# Shaping an antibody to a helical site on a DUF3263 protein

A surface that mixes arginines with exposed hydrophobic side chains poses two problems at once. A binder must cover the nonpolar groups, yet also replace the hydrogen bonds to water that any buried charge gives up. The DUF3263 domain-containing protein from Rhodococcus presents such a surface to an antibody Fv. All structures and binding changes here come from computation, not experiment.

Target: MHLRLVPPPEDPKPTPPRPAPDLGWVRRSLGWCDLLRRERSLTGTEQALVVYAIEWAPYGGADAESVFVKFGVHRSKFLHMVQAAMTPRSTEPRRFTAVKAGLCQELLHAWQPSPDQASYGM

Starting Fv: VH: QVQLQQSGAELARPGASVKLSCKASGYFLTLIIINWVKQRTGQGLEWIGEIFLLWDKTYYNEKFKGKATLTADKSSSTAYMQLSSLTSEDSAVYFCTRDVWPFDSSLNLNDYWGQGTLVTVSA VL: QAVVTQESALTTSPGETVTLTCRSSTGAVEDGPEANWVQEKPDHLFTGLIGGRNKRAPGVPARFSGSLIGDKAALTITGAQTEDEAIYFCALSGDEATVFGGGTKLTVL

Co-folded model of the target and the binder:
């Protein structure tokens, strides 16, 4: 059962603001993405997906039209492709898997649309 | 200069707990991973575990699960290791060492080591 | 868990080239980043030498180099010096654990 069938607590207020990634975060994340590529933890194609996701993270992600023009897929499919790109290889150092997991979580969080007036319940 | 400053020697009785600290200098926006290593007299090095300061993520050597607990205070760049239910087997020098992932160079693994903390467990 | 094996001791002479090896019981080392190498001198003086893809840590002399030889990680000292007499550990980091080798005591006569 979802929130839509049960009215949320009164006024569906937006989720409290979260700090948006800043330019420092972008520079750091691009650096780690580049390092993962140099270490062959990412393919060139995977790097391209993640770089696009990083560059748009400060703005809440790119809109669906921009994603479609760039990659030919819906926004949700693009984010699935980013998750797949950040899936650990079968065997690789923990520091690579930890960076992939941490950065992927930050990207998906930054790309989530704000709930329109949704309650704090999920 | 980057340094890892460890807390002082500990003398404890069997069954007690101790909490060691490792302060990393620096406030750079880099990935810093603090590893903890055990060295008993005349023996090699045993990896206990590591903590990723940025994401507060821990990994443990299976041998030390239940014995060691790793935590961190990101605001002070300090990592902690608690050793519980001490026995004479826990008497050793404990080191922290760091892995750093700078943006413009390769990975630096275990490049700096703390001075070590002696833990002595005696009846 | 994995066992990391190193030569227990090696002897060389000043100016000679010596290679230390590091092998994992669970597979070939080339499946991930290069092993990292650490030097221990008396009084628990640990210094990181090699990490990542064979990168020397800052201040480490150029005579130290890391490589892969077959299924092993290798630390080569080209033109050994008397001050290189020390114990050398390798560490291999997998997806679940880091394992140190037993250490190689290098004697430089």
């Amino acid at each position: 059962m979802h929130l839509r069938l049960v009215p949320p607590p009164e006024d569906p207020k937006p989720t409290p603001p979260r700090p948006a990634p800043d330019l420092g975060w972008v520079r750091r994340s691009l650096g780690w993405c580049d390092l993962l590529r140099r270490e062959r933890s990412l393919t060139g194609t995977e790097q391209a997906l993640v770089v696009y996701a990083i560059e748009w993270a400060p703005y809440g992600g790119a809109d669906a039209e921009s994603v479609f023009v760039k990659f030919g897929v819906h926004r949700s499919k693009f984010l699935h492709m980013v998750q797949a790109a950040m899936t650990p290889r079968s065997t690789e150092p923990r520091r690579f898997t930890a960076v992939k997991a941490g950065l992927c979580q930050e990207l998906l969080h930054a790309w989530q649309p704000s709930p329109d007036q949704a309650s704090y319940g999920m | 200069q980057v340094q890892l400053q460890q807390s002082g020697a500990e003398l404890a009785r069997p069954g007690a707990s101790v909490k060691l600290s490792c302060k990393a200098s620096g406030y750079f926006l880099t990935l810093i991973i603090i590893n903890w290593v055990k060295q008993r007299t005349g023996q090699g090095l045993e990896w206990i575990g590591e903590i990723f300061l940025l994401w507060d993520k821990t990994y443990y050597n299976e041998k030390f699960k239940g014995k060691a607990t790793l935590t961190a205070d990101k605001s002070s760049s300090t990592a902690y290791m608690q050793l519980s239910s001490l026995t004479s087997e826990d008497s050793a020098v404990y080191f922290c060492t760091r892995d750093v992932w700078p943006f413009d160079s390769s990975l630096n693994l275990n490049d700096y080591w703390g001075q070590g903390t002696l833990v002595t467990v005696s009846a | 868990q994995a066992v990391v094996t190193q030569e227990s001791a090696l002897t060389t002479s000043p100016g000679e080239t010596v290679t230390l090896t590091c092998r994992s019981s669970t597979g070939a080392v080339e499946d991930g980043p290069e092993a990292n190498w650490v030097q221990e001198k008396p009084d628990h003086l640990f210094t990181g030498l090699i990490g990542g893809r064979n990168k020397r840590a800052p201040g480490v002399p150029a005579r130290f180099s890391g490589s892969l030889i077959g299924d092993k990680a290798a630390l080569t000292i080209t033109g050994a010096q008397t001050e290189d007499e020390a114990i050398y550990f390798c560490a291999l980091s997998g997806d679940e654990a880091t394992v140190f080798g037993g250490g190689t005591k290098l004697t430089v006569l």

Numbering is sequential along each chain. Antibody residues are marked VH or VL, and unmarked residues belong to the target. Each variant is built from and compared with the template, the best design so far.

## The loops around R94

The first variant, VH K57I with VL D95S, is predicted to bind far better and becomes the template. Where the CDR-H2 lysine only grazes A98, isoleucine lies against both A98 and A101, whose methyl groups suit a branched hydrocarbon. In CDR-L3, serine stays peripheral but removes a negative charge near E92. Either mutation could contribute.

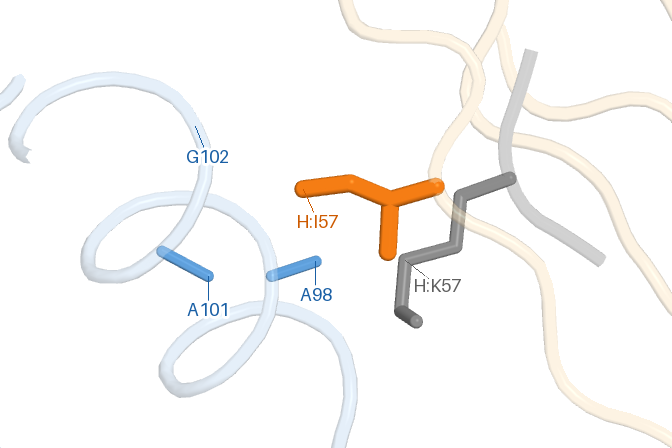
VH K57I beside A98, A101 and G102, with the old side chain gray, the new one orange and target residues blue. Throughout, dashed lines are the polar contacts of just the one model drawn; the description keeps to bonds found in a majority of the models.

With VL S93D and VL A97G, predicted binding is weaker, and the template stands. Aspartate turns a faint contact with R94 into a salt bridge, but glycine loses the alanine's backbone hydrogen bond to that arginine. VH F103 also loses its backbone bond to R38. A more flexible CDR-L3 may cost more than the ion pair returns.

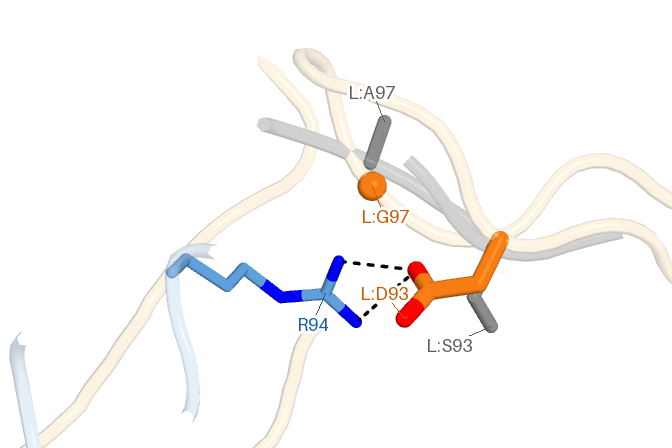
VL S93D and VL A97G near R94, with the old binder laid onto the new pose.

The combination of VH D104N, VL G94A and VL T98V is predicted to bind worse and is dropped. Asparagine remains marginal near R38, and alanine preserves the glycine's backbone bond to R94. Valine, however, lacks threonine's hydroxyl and loses its hydrogen bond to R94, as does neighboring VL A97. These losses plausibly outweigh new polar contacts from VH E50 and VH Y59.

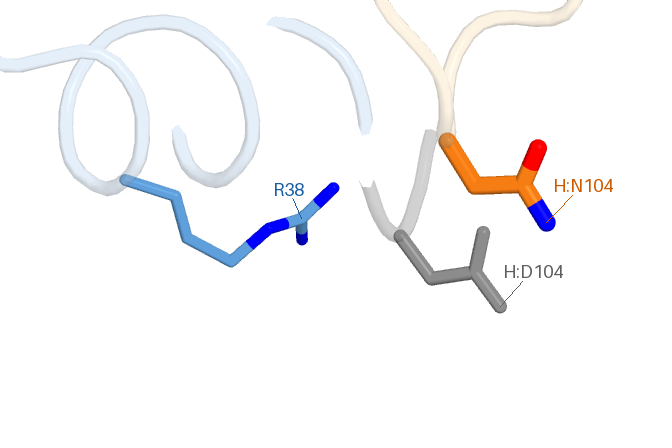
VH D104N beside R38.

## CDR-H3 against W32

Mutations VH Y59L, VH P102M and VH F103E weaken predicted binding and are not kept. Leucine retains the tyrosine's contact with R94 but not A98, and methionine only brushes W32 and L35. Glutamate gives up the phenylalanine's contact with R28 and sets a charge against G31 and W32, probably a poor environment for a carboxylate.

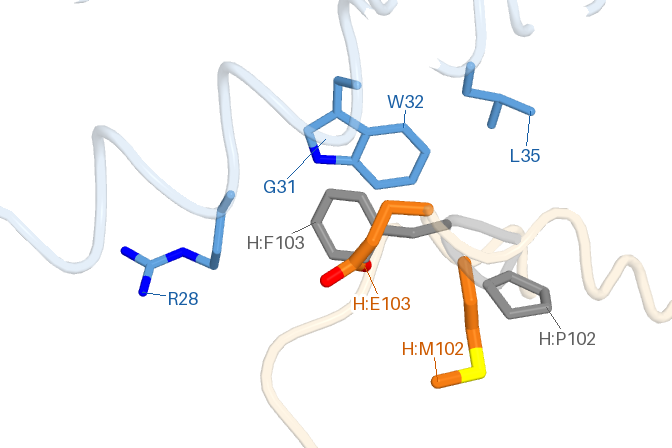
VH F103E and VH P102M near R28, G31, W32 and L35.

For VH W101F, VH P102Y and VH F103P, predicted binding is stronger, and all three enter the template. Phenylalanine reaches the same patch as tryptophan: W32, L35, R95, F96 and V99. Tyrosine makes only light contact, while proline loses R28 but keeps G31, W32 and the backbone bond to R38. The pose shifts, and E39 gains a hydrogen bond from VH S105 and a salt bridge from VL R53, although the latter nears the like charge of R95. The reshaped loop may seat better as a whole.

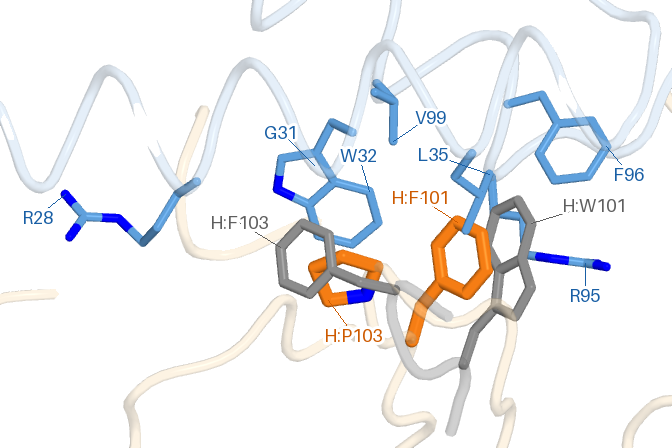
VH W101F and VH F103P among G31, W32, L35, R95, F96 and V99.

## CDR-H2 along the helix from R94 to E106

Pairing VH W55S with VL S95N makes predicted binding far weaker, so the template is unchanged. Tryptophan spreads across A98, V99, G102 and E106, whereas serine scarcely reaches the helix. Since the VL position is peripheral before and after, losing the broad ring is the likelier cause.

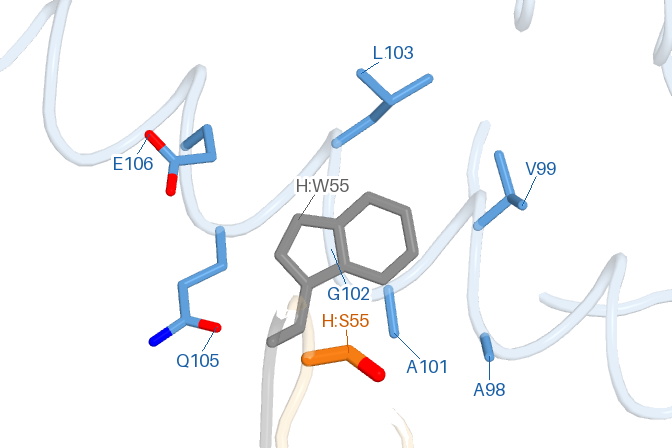
VH W55S facing A98, V99, G102 and E106.

A variant carrying VH E50R, VH S105Y and VL A97M is predicted to bind far worse and is discarded. The charge reversal removes a salt bridge to R94, and methionine loses the backbone bond to it. The Fv adopts a different pose, with tyrosine near W25, S29 and W32, away from the serine's partners R38 and E39. Repulsion from R94 may help displace it.

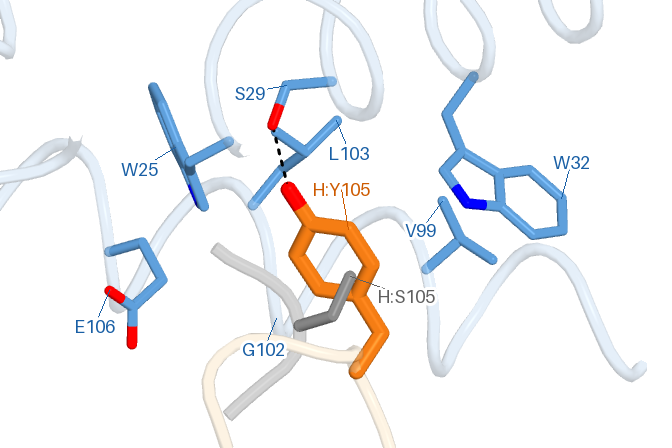
VH S105Y near W25, S29, W32, G102 and L103, with the old binder laid onto the new pose.

Together, VH T58I, VH Y59W and VL S95R give weaker predicted binding and are set aside. Isoleucine, like threonine, makes no lasting contact. Tryptophan keeps R94 and adds T97, and arginine reaches the backbone of S90. The shifted pose loses the bond from VH S105 to E39, but the contacts do not clearly explain the decline.

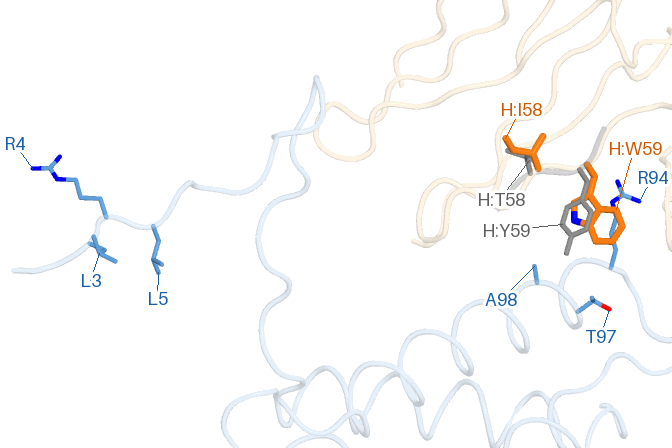
VH Y59W and VH T58I with R94, T97 and A98.

Predicted binding is far weaker with VH F52M, VH T58Q and VH Y59Q, and none is retained. Methionine keeps A98 but loses R95, VH Q58 stays off the target, and VH Q59 still meets R94. As the pose shifts, VH W55 and VH I57 both lose their packing against A98, suggesting that the replaced rings help position the whole loop.

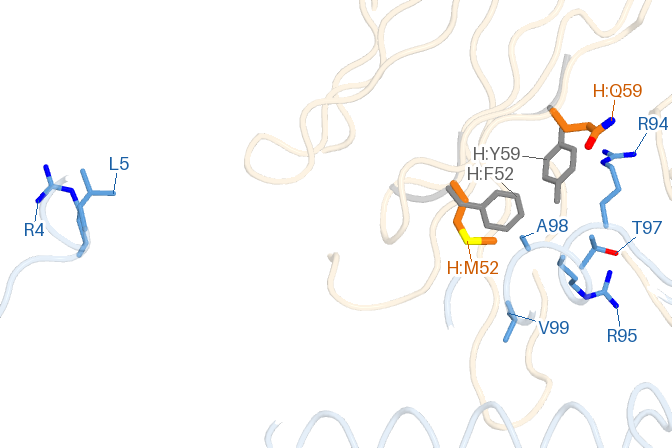
VH Y59Q and VH F52M near R94, R95 and A98.

The variant with VH I57F, VH Y59N and VL T98W is predicted to bind far worse, leaving the template in place. The original residues cover A98 and A101 and engage R94. No reliable pose emerges for their replacements, so crowding by the larger rings is only a conjecture.

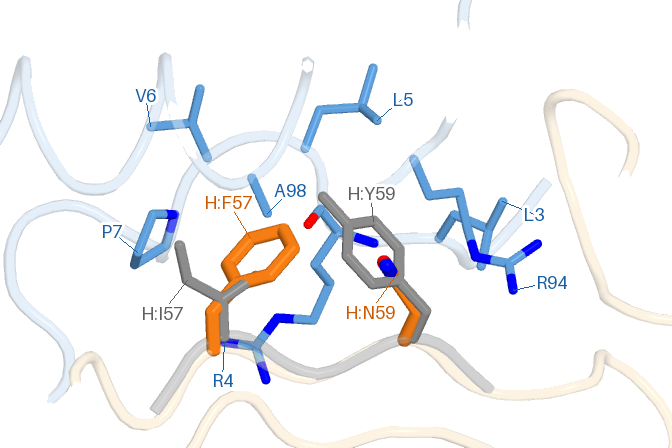
VH I57F and VH Y59N near R94 and A98, with the variant laid onto the template's pose.

## The nonpolar patch at F96 and V99

With VH I57V and VH F101L, the Fv is predicted to bind worse, and neither mutation is kept. Valine holds A98 but no longer reaches A101. Leucine retains W32, L35 and R95 but loses F96 and V99. Hydrophobic character alone seems insufficient without reach.

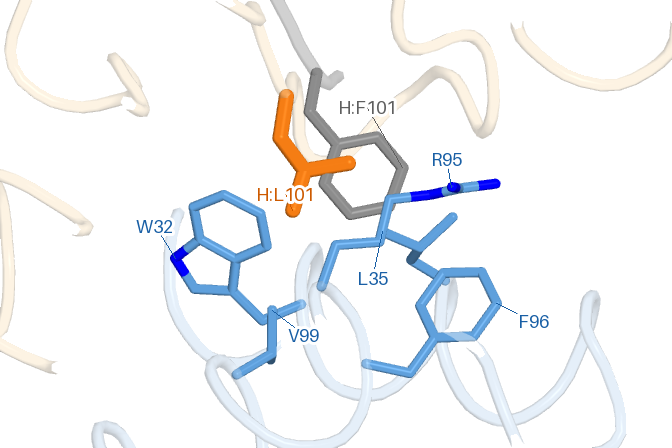
VH F101L among W32, L35, R95, F96 and V99.

Combining VH I57V and VH F101L with VH P103W also gives weaker predicted binding than the template, which stands. Tryptophan trades the proline's contact with G31 for R27 and R28 while keeping W32. Contacts with F96, V99 and A101 are again lost, and the added ring evidently does not make up for them.

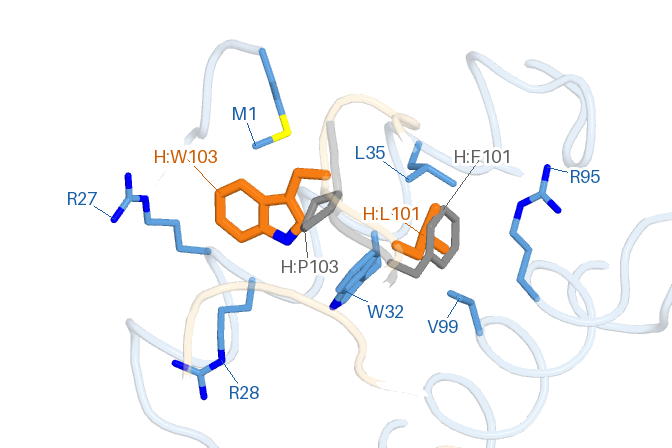
VH P103W and VH F101L near R27, R28, W32, L35 and R95.

## The arginine pair and its surroundings

The set VH F52Y, VH D99S and VL S95K is predicted to bind better and becomes the template. Where serine only skims E92 and R94, the longer lysine forms hydrogen bonds to T97 and the backbone of R89. Tyrosine keeps A98 but loses R95, and VH position 99 makes no stable contact in either form. Lysine offers the most visible explanation, though its effect is not isolated.

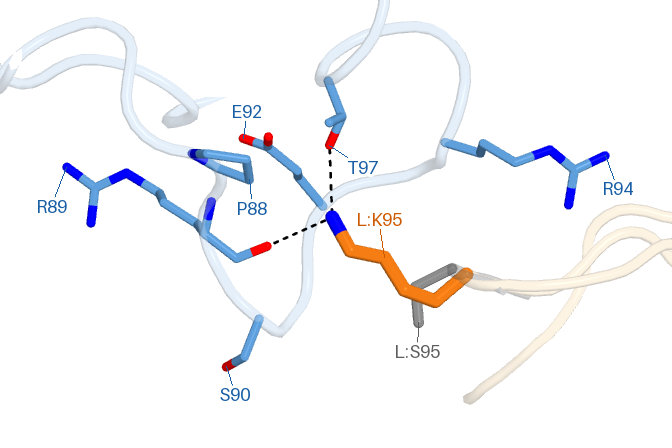
VL S95K beside R89, E92, R94 and T97.

Introducing VH T30W, VH E50Y and VH P103Y makes predicted binding far weaker, and the variant is dropped. The salt bridge to R94 disappears and the Fv docks differently. VH W30 finds new contacts around Q83 and L108, while VH Y103 keeps W32 but leaves G31 for S29, V99, G102 and L103. This aromatic packing apparently cannot replace the original arrangement.

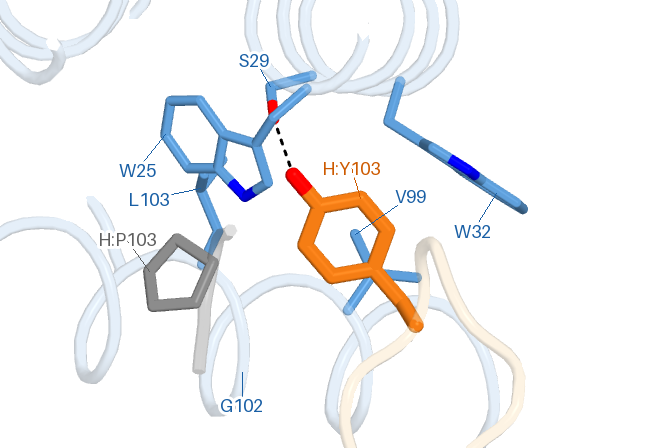
VH P103Y near S29, W32, V99, G102 and L103, with the old binder laid onto the new pose.

For VH F101Y, VL E34L and VL T98V, predicted binding is weaker, so the template stays. Tyrosine covers the same residues as phenylalanine, but leucine forfeits a CDR-L1 salt bridge to R95 and valine a hydrogen bond to R94. VL K95 also lets go of R89 and T97. Both arginines find other VL partners, which seem to compensate incompletely.

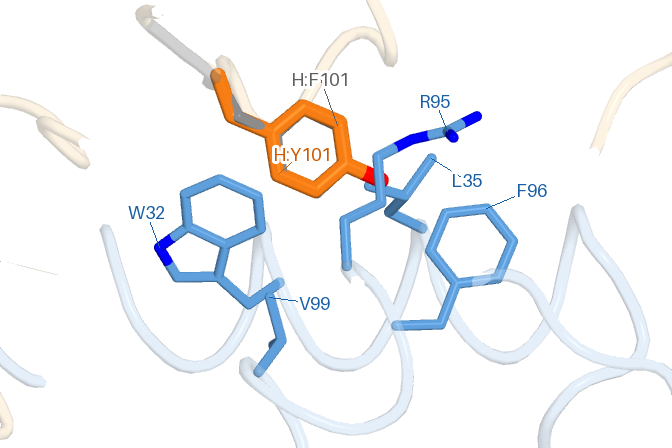
VH F101Y among W32, L35, R95, F96 and V99.

## The interface as a whole

The best design carries VH F52Y, VH K57I, VH D99S, VH W101F, VH P102Y, VH F103P and VL D95K, the last by way of serine. It is predicted to bind far better than the starting Fv.

Final Fv: VH: QVQLQQSGAELARPGASVKLSCKASGYFLTLIIINWVKQRTGQGLEWIGEIYLLWDITYYNEKFKGKATLTADKSSSTAYMQLSSLTSEDSAVYFCTRSVFYPDSSLNLNDYWGQGTLVTVSA VL: QAVVTQESALTTSPGETVTLTCRSSTGAVEDGPEANWVQEKPDHLFTGLIGGRNKRAPGVPARFSGSLIGDKAALTITGAQTEDEAIYFCALSGKEATVFGGGTKLTVL

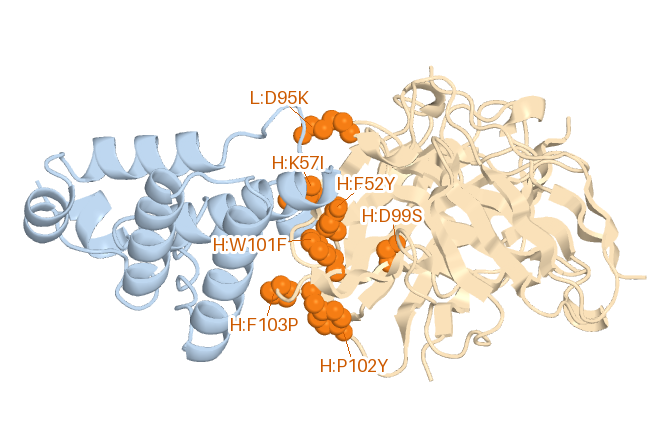
The final complex, with the target pale blue, the binder pale orange and side chains that differ from the start as orange spheres.

The predictions favor a polar surround for the arginines. R94 takes a carboxylate from VH E50, a hydroxyl from VL T98 and backbone bonds from VL G94 and VL A97, with VH W47 and VH Y59 alongside. R95 pairs with VL E34, and the long donor VL K95 reaches R89 and T97.

On the nonpolar surfaces, they favor a broad ring at VH 55, an aromatic at VH 52, isoleucine at VH 57, and phenylalanine at VH 101 accompanied by proline at VH 103. Because the mutations come in groups, these individual preferences remain inferences. The changes to avoid, as modelled, are replacing VH E50 or VH Y59, removing the hydroxyl of VL T98, and shortening hydrophobic side chains until they no longer span their patches.